A nanobody against small ribosomal subunit protein bS6

The target was bacterial small ribosomal subunit protein bS6: MRSYEVIFILDPALGDDGVDAAIAAASGIVTKEGGEVAEVQKWGKKRLAYEIKKRREGHYAFLRLRAPVKAVTELERHLHIAESVLKFLTVLAPALRRRPVKAKASAPAPKESDTHGMTVGVHGEAVGSRRTGAEVQEA

The starting nanobody, numbered sequentially along its chain, was: QVQLVESGGGLVQAGGSLRLSCAASGFTFRIYLMAWYRQAPGKEREWVAAILVVNGETKYADSVKGRFTISRDNAKNTVYLQMNSLKPEDTAVYYCYVLSRRSYWGQGTQVTVSA

A model of the two together, with the target as the first chain:
Amino acid sequence: MRSYEVIFILDPALGDDGVDAAIAAASGIVTKEGGEVAEVQKWGKKRLAYEIKKRREGHYAFLRLRAPVKAVTELERHLHIAESVLKFLTVLAPALRRRPVKAKASAPAPKESDTHGMTVGVHGEAVGSRRTGAEVQEA
Amino acid sequence: QVQLVESGGGLVQAGGSLRLSCAASGFTFRIYLMAWYRQAPGKEREWVAAILVVNGETKYADSVKGRFTISRDNAKNTVYLQMNSLKPEDTAVYYCYVLSRRSYWGQGTQVTVSA
């Protein structure tokens, strides 16, 4: 089990339901292969730095995963052949609690708006311990 | 406030059945997937079954195929796990999982299957 961050860019012609369907399909592959999707972010339609498949825009989606490498391999196979996916990038996320003394490789920094001062801001004893709206789960 | 309320756990004899429920409320974001995980003492939490909300597609771990059924009701915010032909190795804490913008976990419900 390792942490991954996956960014994928979807056909700008998709509506909200199409973007949601693509995210659900990707998430289902991760779950089926024994992983979990810790976070989903929809970054919206953005201008591309260069043309991809004759598109100048795309819907950006971000997934944070905890998954075995097998699950990521299957996800990448799916994203590679999906016609609605213009491009994707998978990055192995660094360890959350420790700054290695040999930190010469750049970490993929998804965005500045992360508010967790500590990357591990949530834990598995309940979803409510994650930054999912700062609630305590009773269940 | 997001809440997941689990019910239906308990003690049952091998070969018996239980139905777990998880009522989800307070979501302001689209729900992409609902699932059940379980954790037996001394083991890692493992995935059991999932349902893709967008199209109702279901997926199962090999260890429960044919015995367990995941479903949602028409309100689309309650997920069930029908567990049939229960075995002692199904003994675990069962967790409801909902994927929306983030992962949400229930507190878990104990299922104990006696020989």
């Amino acid at each position: 089990m390792r942490s991954y961050e996956v960014i994928f860019i979807l056909d700008p012609a998709l509506g909200d339901d199409g973007v949601d369907a693509a995210i659900a399909a990707a998430s289902g592959i991760v779950t089926k292969e024994g992983g979990e999707v810790a976070e989903v972010q929809k970054w919206g339609k953005k201008r591309l730095a260069y043309e991809i498949k004759k598109r100048r825009e795309g819907h950006y989606a971000f997934l944070r995963l905890r998954a075995p490498v097998k699950a990521v391999t299957e996800l990448e196979r799916h994203l590679h052949i999906a016609e609605s996916v213009l491009k994707f990038l998978t990055v192995l996320a660094p360890a959350l609690r420790r700054r290695p003394v040999k930190a010469k490789a750049s970490a993929p920094a998804p965005k500045e708006s992360d508010t967790h001062g500590m990357t591990v801001g949530v834990h598995g004893e309940a979803v409510g311990s994650r930054r999912t709206g700062a609630e305590v789960q009773e269940a | 406030q997001v809440q997941l309320v689990e019910s239906g756990g308990g003690l049952v004899q091998a070969g018996g059945s239980l139905r777990l429920s998880c009522a989800a409320s307070g979501f302001t974001f689209r729900i992409y997937l609902m699932a059940w995980y379980r954790q037996a003492p001394g083991k890692e939490r493992e995935w059991v079954a999932a349902i893709l909300v967008v199209n109702g597609e279901t997926k199962y771990a090999d260890s429960v195929k044919g015995r367990f059924t995941i479903s949602r009701d028409n309100a689309k915010n309650t997920v069930y796990l029908q567990m049939n032909s229960l075995k002692p190795e199904d003994t675990a804490v069962y967790y409801c999982y909902v994927l929306s913008r983030r992962s949400y976990w229930g507190q878990g419900t104990q299922v104990t299957v006696s020989a």

Every structure and binding outcome here is a prediction drawn from a modeled interface, and none was measured.

Per the model, S103Q in the binder's CDR3 probably lowered affinity sharply relative to the starting design, which remained the incumbent. The serine had hydrogen-bonded to the backbone of target V37, while its main chain paired with that of target A38. With glutamine the binder could not be placed reliably, suggesting too little room for a long side chain against this target strand.

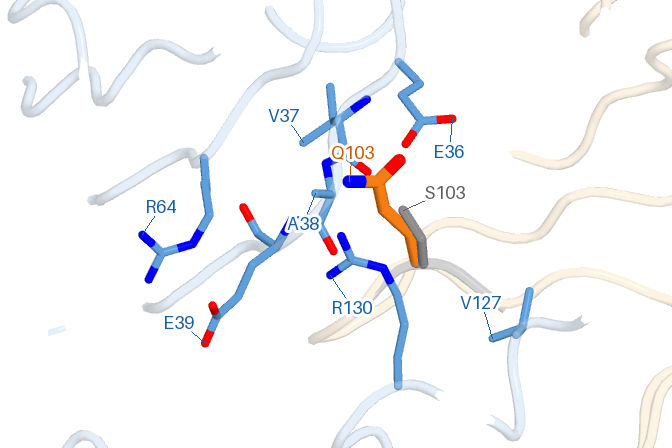
S103Q is overlaid on the earlier pose, with the old side chain gray, the new one orange and target residues, including V37 and A38, blue. Each close-up shows one of several predicted models, with close polar atoms joined by dashes; the text counts only contacts that most of the models share.

For Y104G, also in CDR3, the predicted result was a large loss of binding relative to the incumbent. The tyrosine had made no persistent target contact, yet no convincing complex formed without it. The contacts did not explain this, though glycine may have loosened the loop.

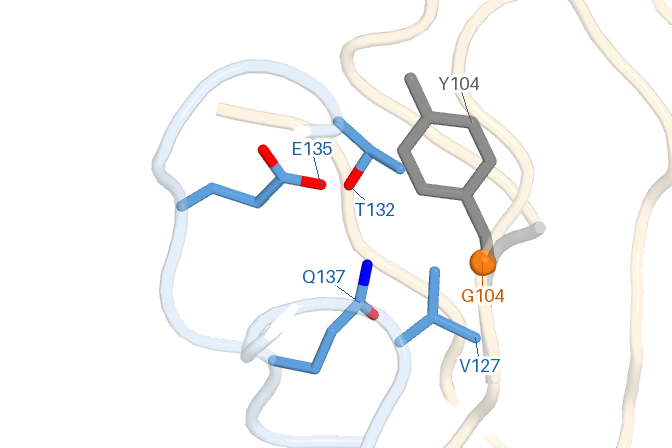
Y104G is overlaid on the earlier pose near target V127, T132, E135 and Q137.

With R101N+S103G in CDR3, predicted binding appeared greatly enhanced, and this variant became the incumbent. Binder residue 101 kept its backbone hydrogen bond to target V40, while G103 paired with target V37 instead of A38. The pose shifted, bringing binder Y37, V54 and R102 against target T31, D17 and A38, respectively. This comparison alone could not divide the credit between the mutations.

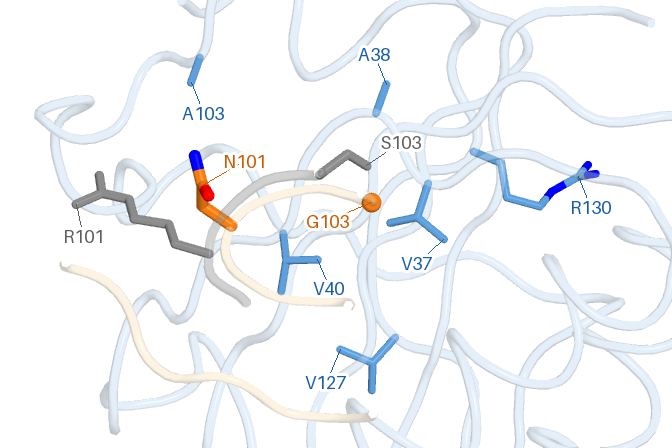
R101N+S103G is shown with target residues including V37, A38 and V40.

Y97L, compared with the incumbent, was predicted to reduce affinity severely. At the base of CDR3, the tyrosine had both leaned on and hydrogen-bonded to T31 in the target helix. Leucine offers neither ring nor hydroxyl, and either loss may explain why no dependable pose emerged.

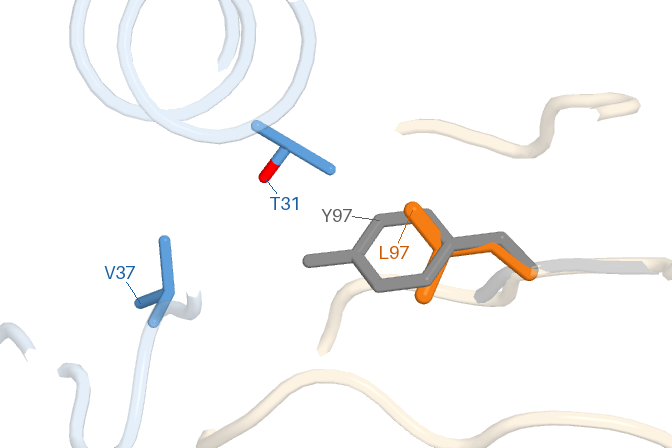
Y97L is overlaid on the earlier pose beside target T31 and V37.

What L33H produced in the model was much weaker binding. This CDR1 leucine had only grazed target A24 and G28, but the histidine variant had no well-defined placement. A larger, polar ring probably suited that nonpolar patch of helix poorly.

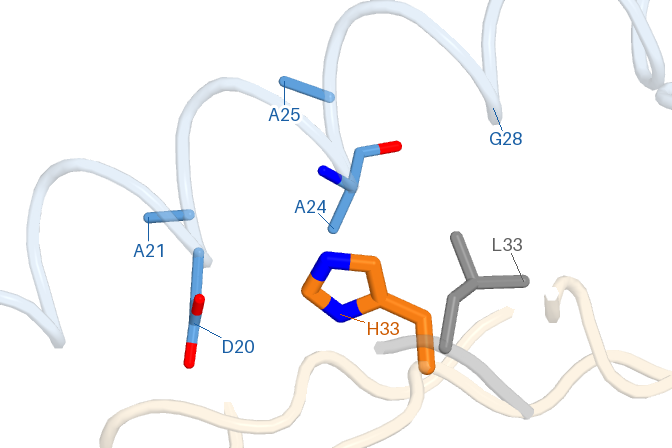
L33H is overlaid on the earlier pose near target A24, A25 and G28.

When F29Y was applied in CDR1, binding was expected to weaken. Neither ring made steady contact with the target. The pose shifted and took binder R30 away from the like charge of target K42, which should if anything have helped, so the contacts left the loss unexplained.

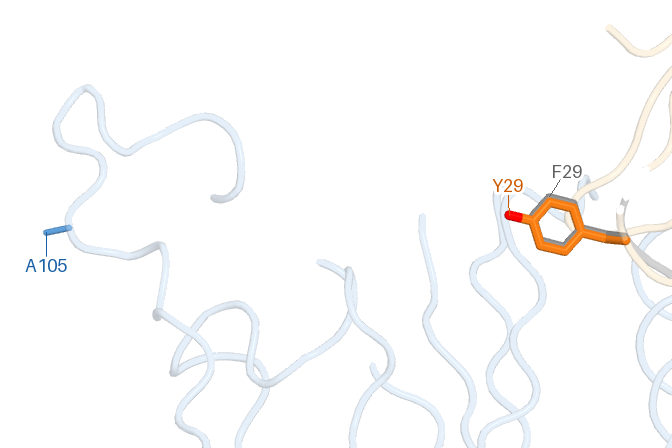
F29Y is shown with target A105.

Per the model, F29Y+Y32N probably lowered affinity a great deal. In CDR1, Y32 had lain across target D20, I23, A24 and V40, spanning helix and strand, and the variant could not be docked convincingly. A small, polar asparagine would cover little of that surface. Since F29Y alone had cost less, Y32N likely added to the damage.

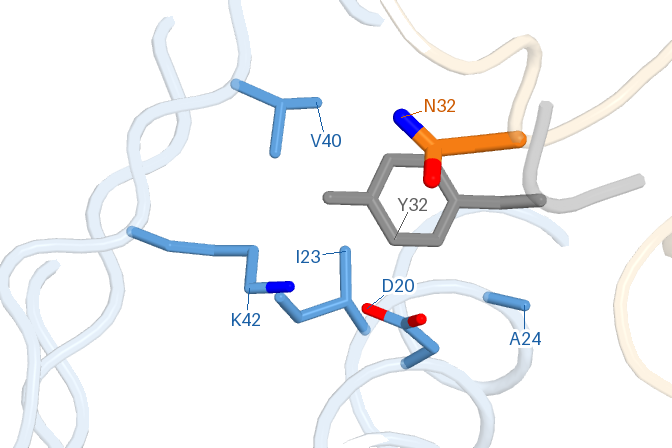
Y32N is shown with target D20, I23, A24, V40 and K42.

For L52S in CDR2, the computed result was a heavy loss of binding against the incumbent. The leucine had rested on target A24, and serine left the complex unresolved. An alanine projects so little from a helix that the binder may have needed leucine's hydrophobic reach to meet it.

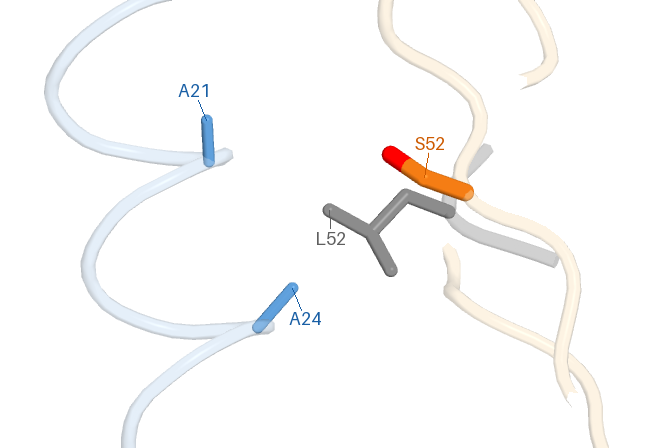
L52S is overlaid on the earlier pose beside target A21 and A24.

In the presence of Y32R+L99F, modeled binding appeared greatly diminished. Binder L99, in CDR3, had nestled against target S27, V37 and V40, sharing the last with binder Y32. The variant found no reliable pose. Either new charge or extra bulk could have disrupted this largely hydrophobic patch, and the effects could not be separated.

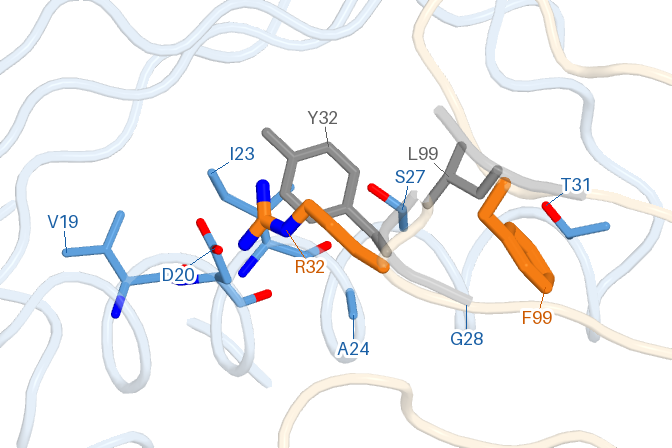
Y32R+L99F is overlaid on the earlier pose near target D20, I23, A24 and S27.

R30S, compared with the incumbent, was predicted to reduce affinity markedly. The CDR1 arginine had lain against target D20 and formed a salt bridge with it, whereas serine made no lasting contact. Binder Y37 also lost its hydrogen bond to the backbone of target T31. These interactions apparently outweighed any repulsion between the arginine and target K42.

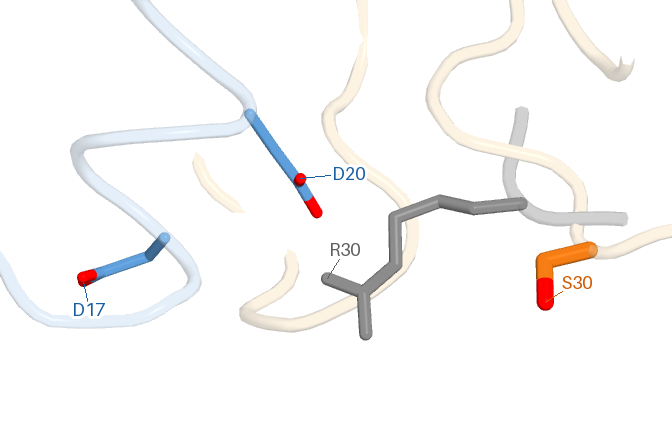
R30S is shown with target D17 and D20.

What F29N+N101D produced was far weaker predicted binding. Binder residue 29 still had no steady partner, D101 kept the backbone bond to target V40, and binder L33 even gained contact with target A24. The contacts therefore gave no explanation. Losing the phenylalanine may have unsettled CDR1, or aspartate may have been unwelcome beside an acidic target strand.

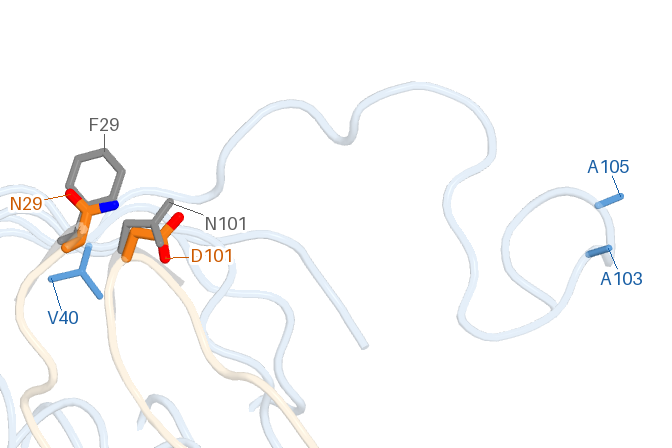
F29N+N101D is shown with target V40, A103 and A105.

When G103A was applied in CDR3, binding was expected to strengthen, and the incumbent now carried R101N+S103A relative to the start. Glycine had paired with the backbone of target V37; alanine paired with target A38 and also sat against it. As the pose shifted, binder R30 gained a salt bridge to target D17 and moved away from K42, and binder L33 met target S27. Binder Y37 switched its hydrogen bond from the backbone of target T31 to that of G35, while binder V54 left target D17. A methyl group plausibly added packing and stiffened the loop without glutamine's bulk.

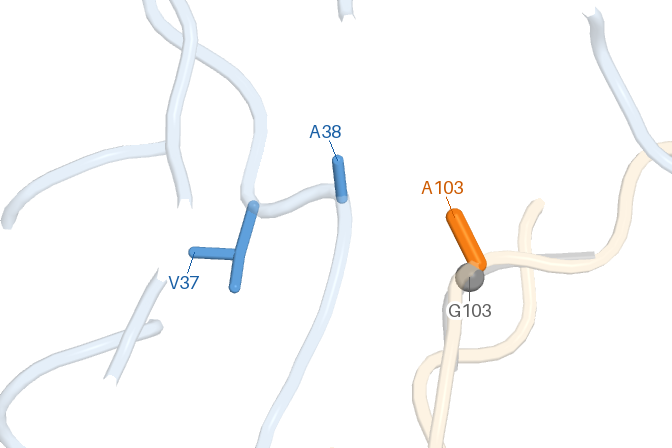
G103A is shown with target V37 and A38, the old binder overlaid on the new pose.

Per the model, Y104F probably left affinity about the same, and the incumbent was retained. The pose shifted, but neither residue engaged the target steadily. Taken with the earlier glycine variant, this suggested that the ring served CDR3 in some structural way while the hydroxyl was dispensable.

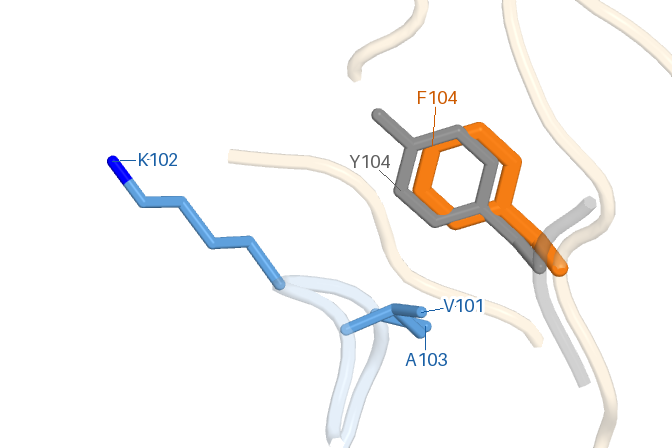
Y104F is shown with target V101, K102 and A103.

For R102I+Y104P, the predicted result was a steep loss of binding relative to the incumbent. Binder R102 had merely brushed target A38, E39 and V122, and Y104 had no stable partner, yet the variant gave no trustworthy complex. Proline may have distorted CDR3 beside its backbone pairing, although removing the arginine could also have contributed.

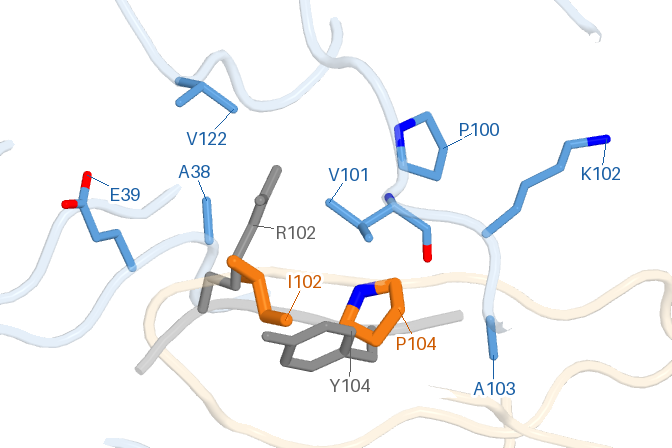
R102I+Y104P is overlaid on the earlier pose with target residues including A38, E39 and V122.

With N101R, which restored the starting CDR3 residue, computed binding appeared greatly diminished. The backbone hydrogen bond to target V40 survived, but the binder adopted a different pose. This isolated a preference for asparagine over arginine, at least with alanine at binder position 103, though the unchanged bond could not account for it.

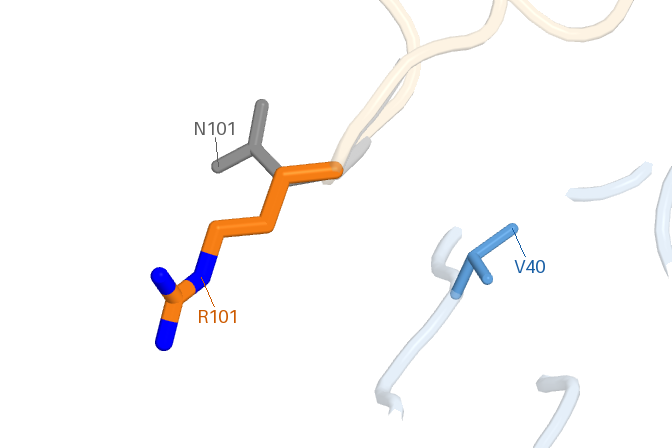
N101R is shown with target V40.

V54T, compared with the incumbent, was predicted to enhance affinity, and it was kept. In CDR2, valine had touched target D20 and A21; threonine held both and, in a shifted pose, reached A24 as well. It preserves valine's branched shape, and its hydroxyl may have been more comfortable beside the aspartate, although no new hydrogen bond was seen.

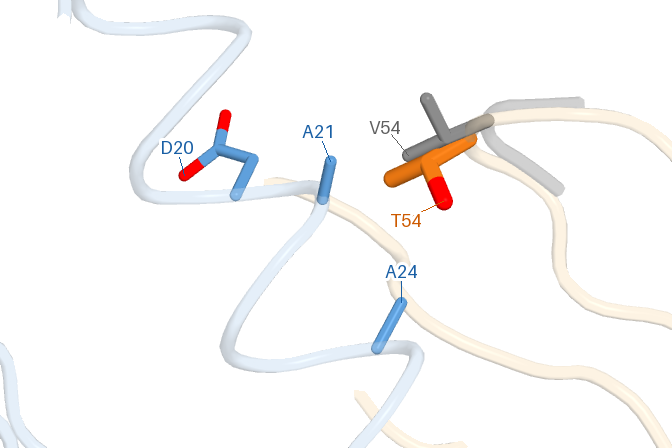
V54T is shown with target D20, A21 and A24.

The best design overall was V54T+R101N+S103A, with a confidently modeled interface and far better predicted binding than the start: QVQLVESGGGLVQAGGSLRLSCAASGFTFRIYLMAWYRQAPGKEREWVAAILVTNGETKYADSVKGRFTISRDNAKNTVYLQMNSLKPEDTAVYYCYVLSNRAYWGQGTQVTVSA

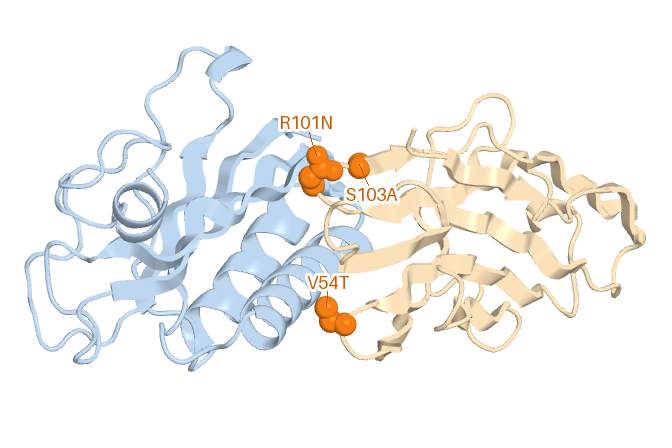
The final complex is shown with the target pale blue, the binder pale orange and the side chains of V54T+R101N+S103A as orange spheres.

The predictions favored a binder that covered the target helix from D20 to K32 while pairing CDR3 with the neighboring strand. On the helix, they preferred arginine at binder position 30 for the salt bridge to target D20, tyrosine at 32 to reach across to target V40, leucines at 33 and 52, and threonine over valine at 54. Binder Y37, W47, K59 and W105 also contacted the target, but no alternatives were tried.

Along the strand, the favored design made main-chain hydrogen bonds from binder positions 101 and 103 to target V40 and A38, with a neutral asparagine at the first and a small alanine at the second. It kept tyrosine at binder position 97, an aromatic ring at 104, and leucine at 99, though that leucine was only ever changed alongside another mutation. The predictions argued against a long side chain at binder position 103, arginine at 101, polar replacements for the leucines facing the helix, and loss of the salt bridge. They also favored keeping binder F29 and the ring at 104, since even positions without steady target contacts proved sensitive to mutation.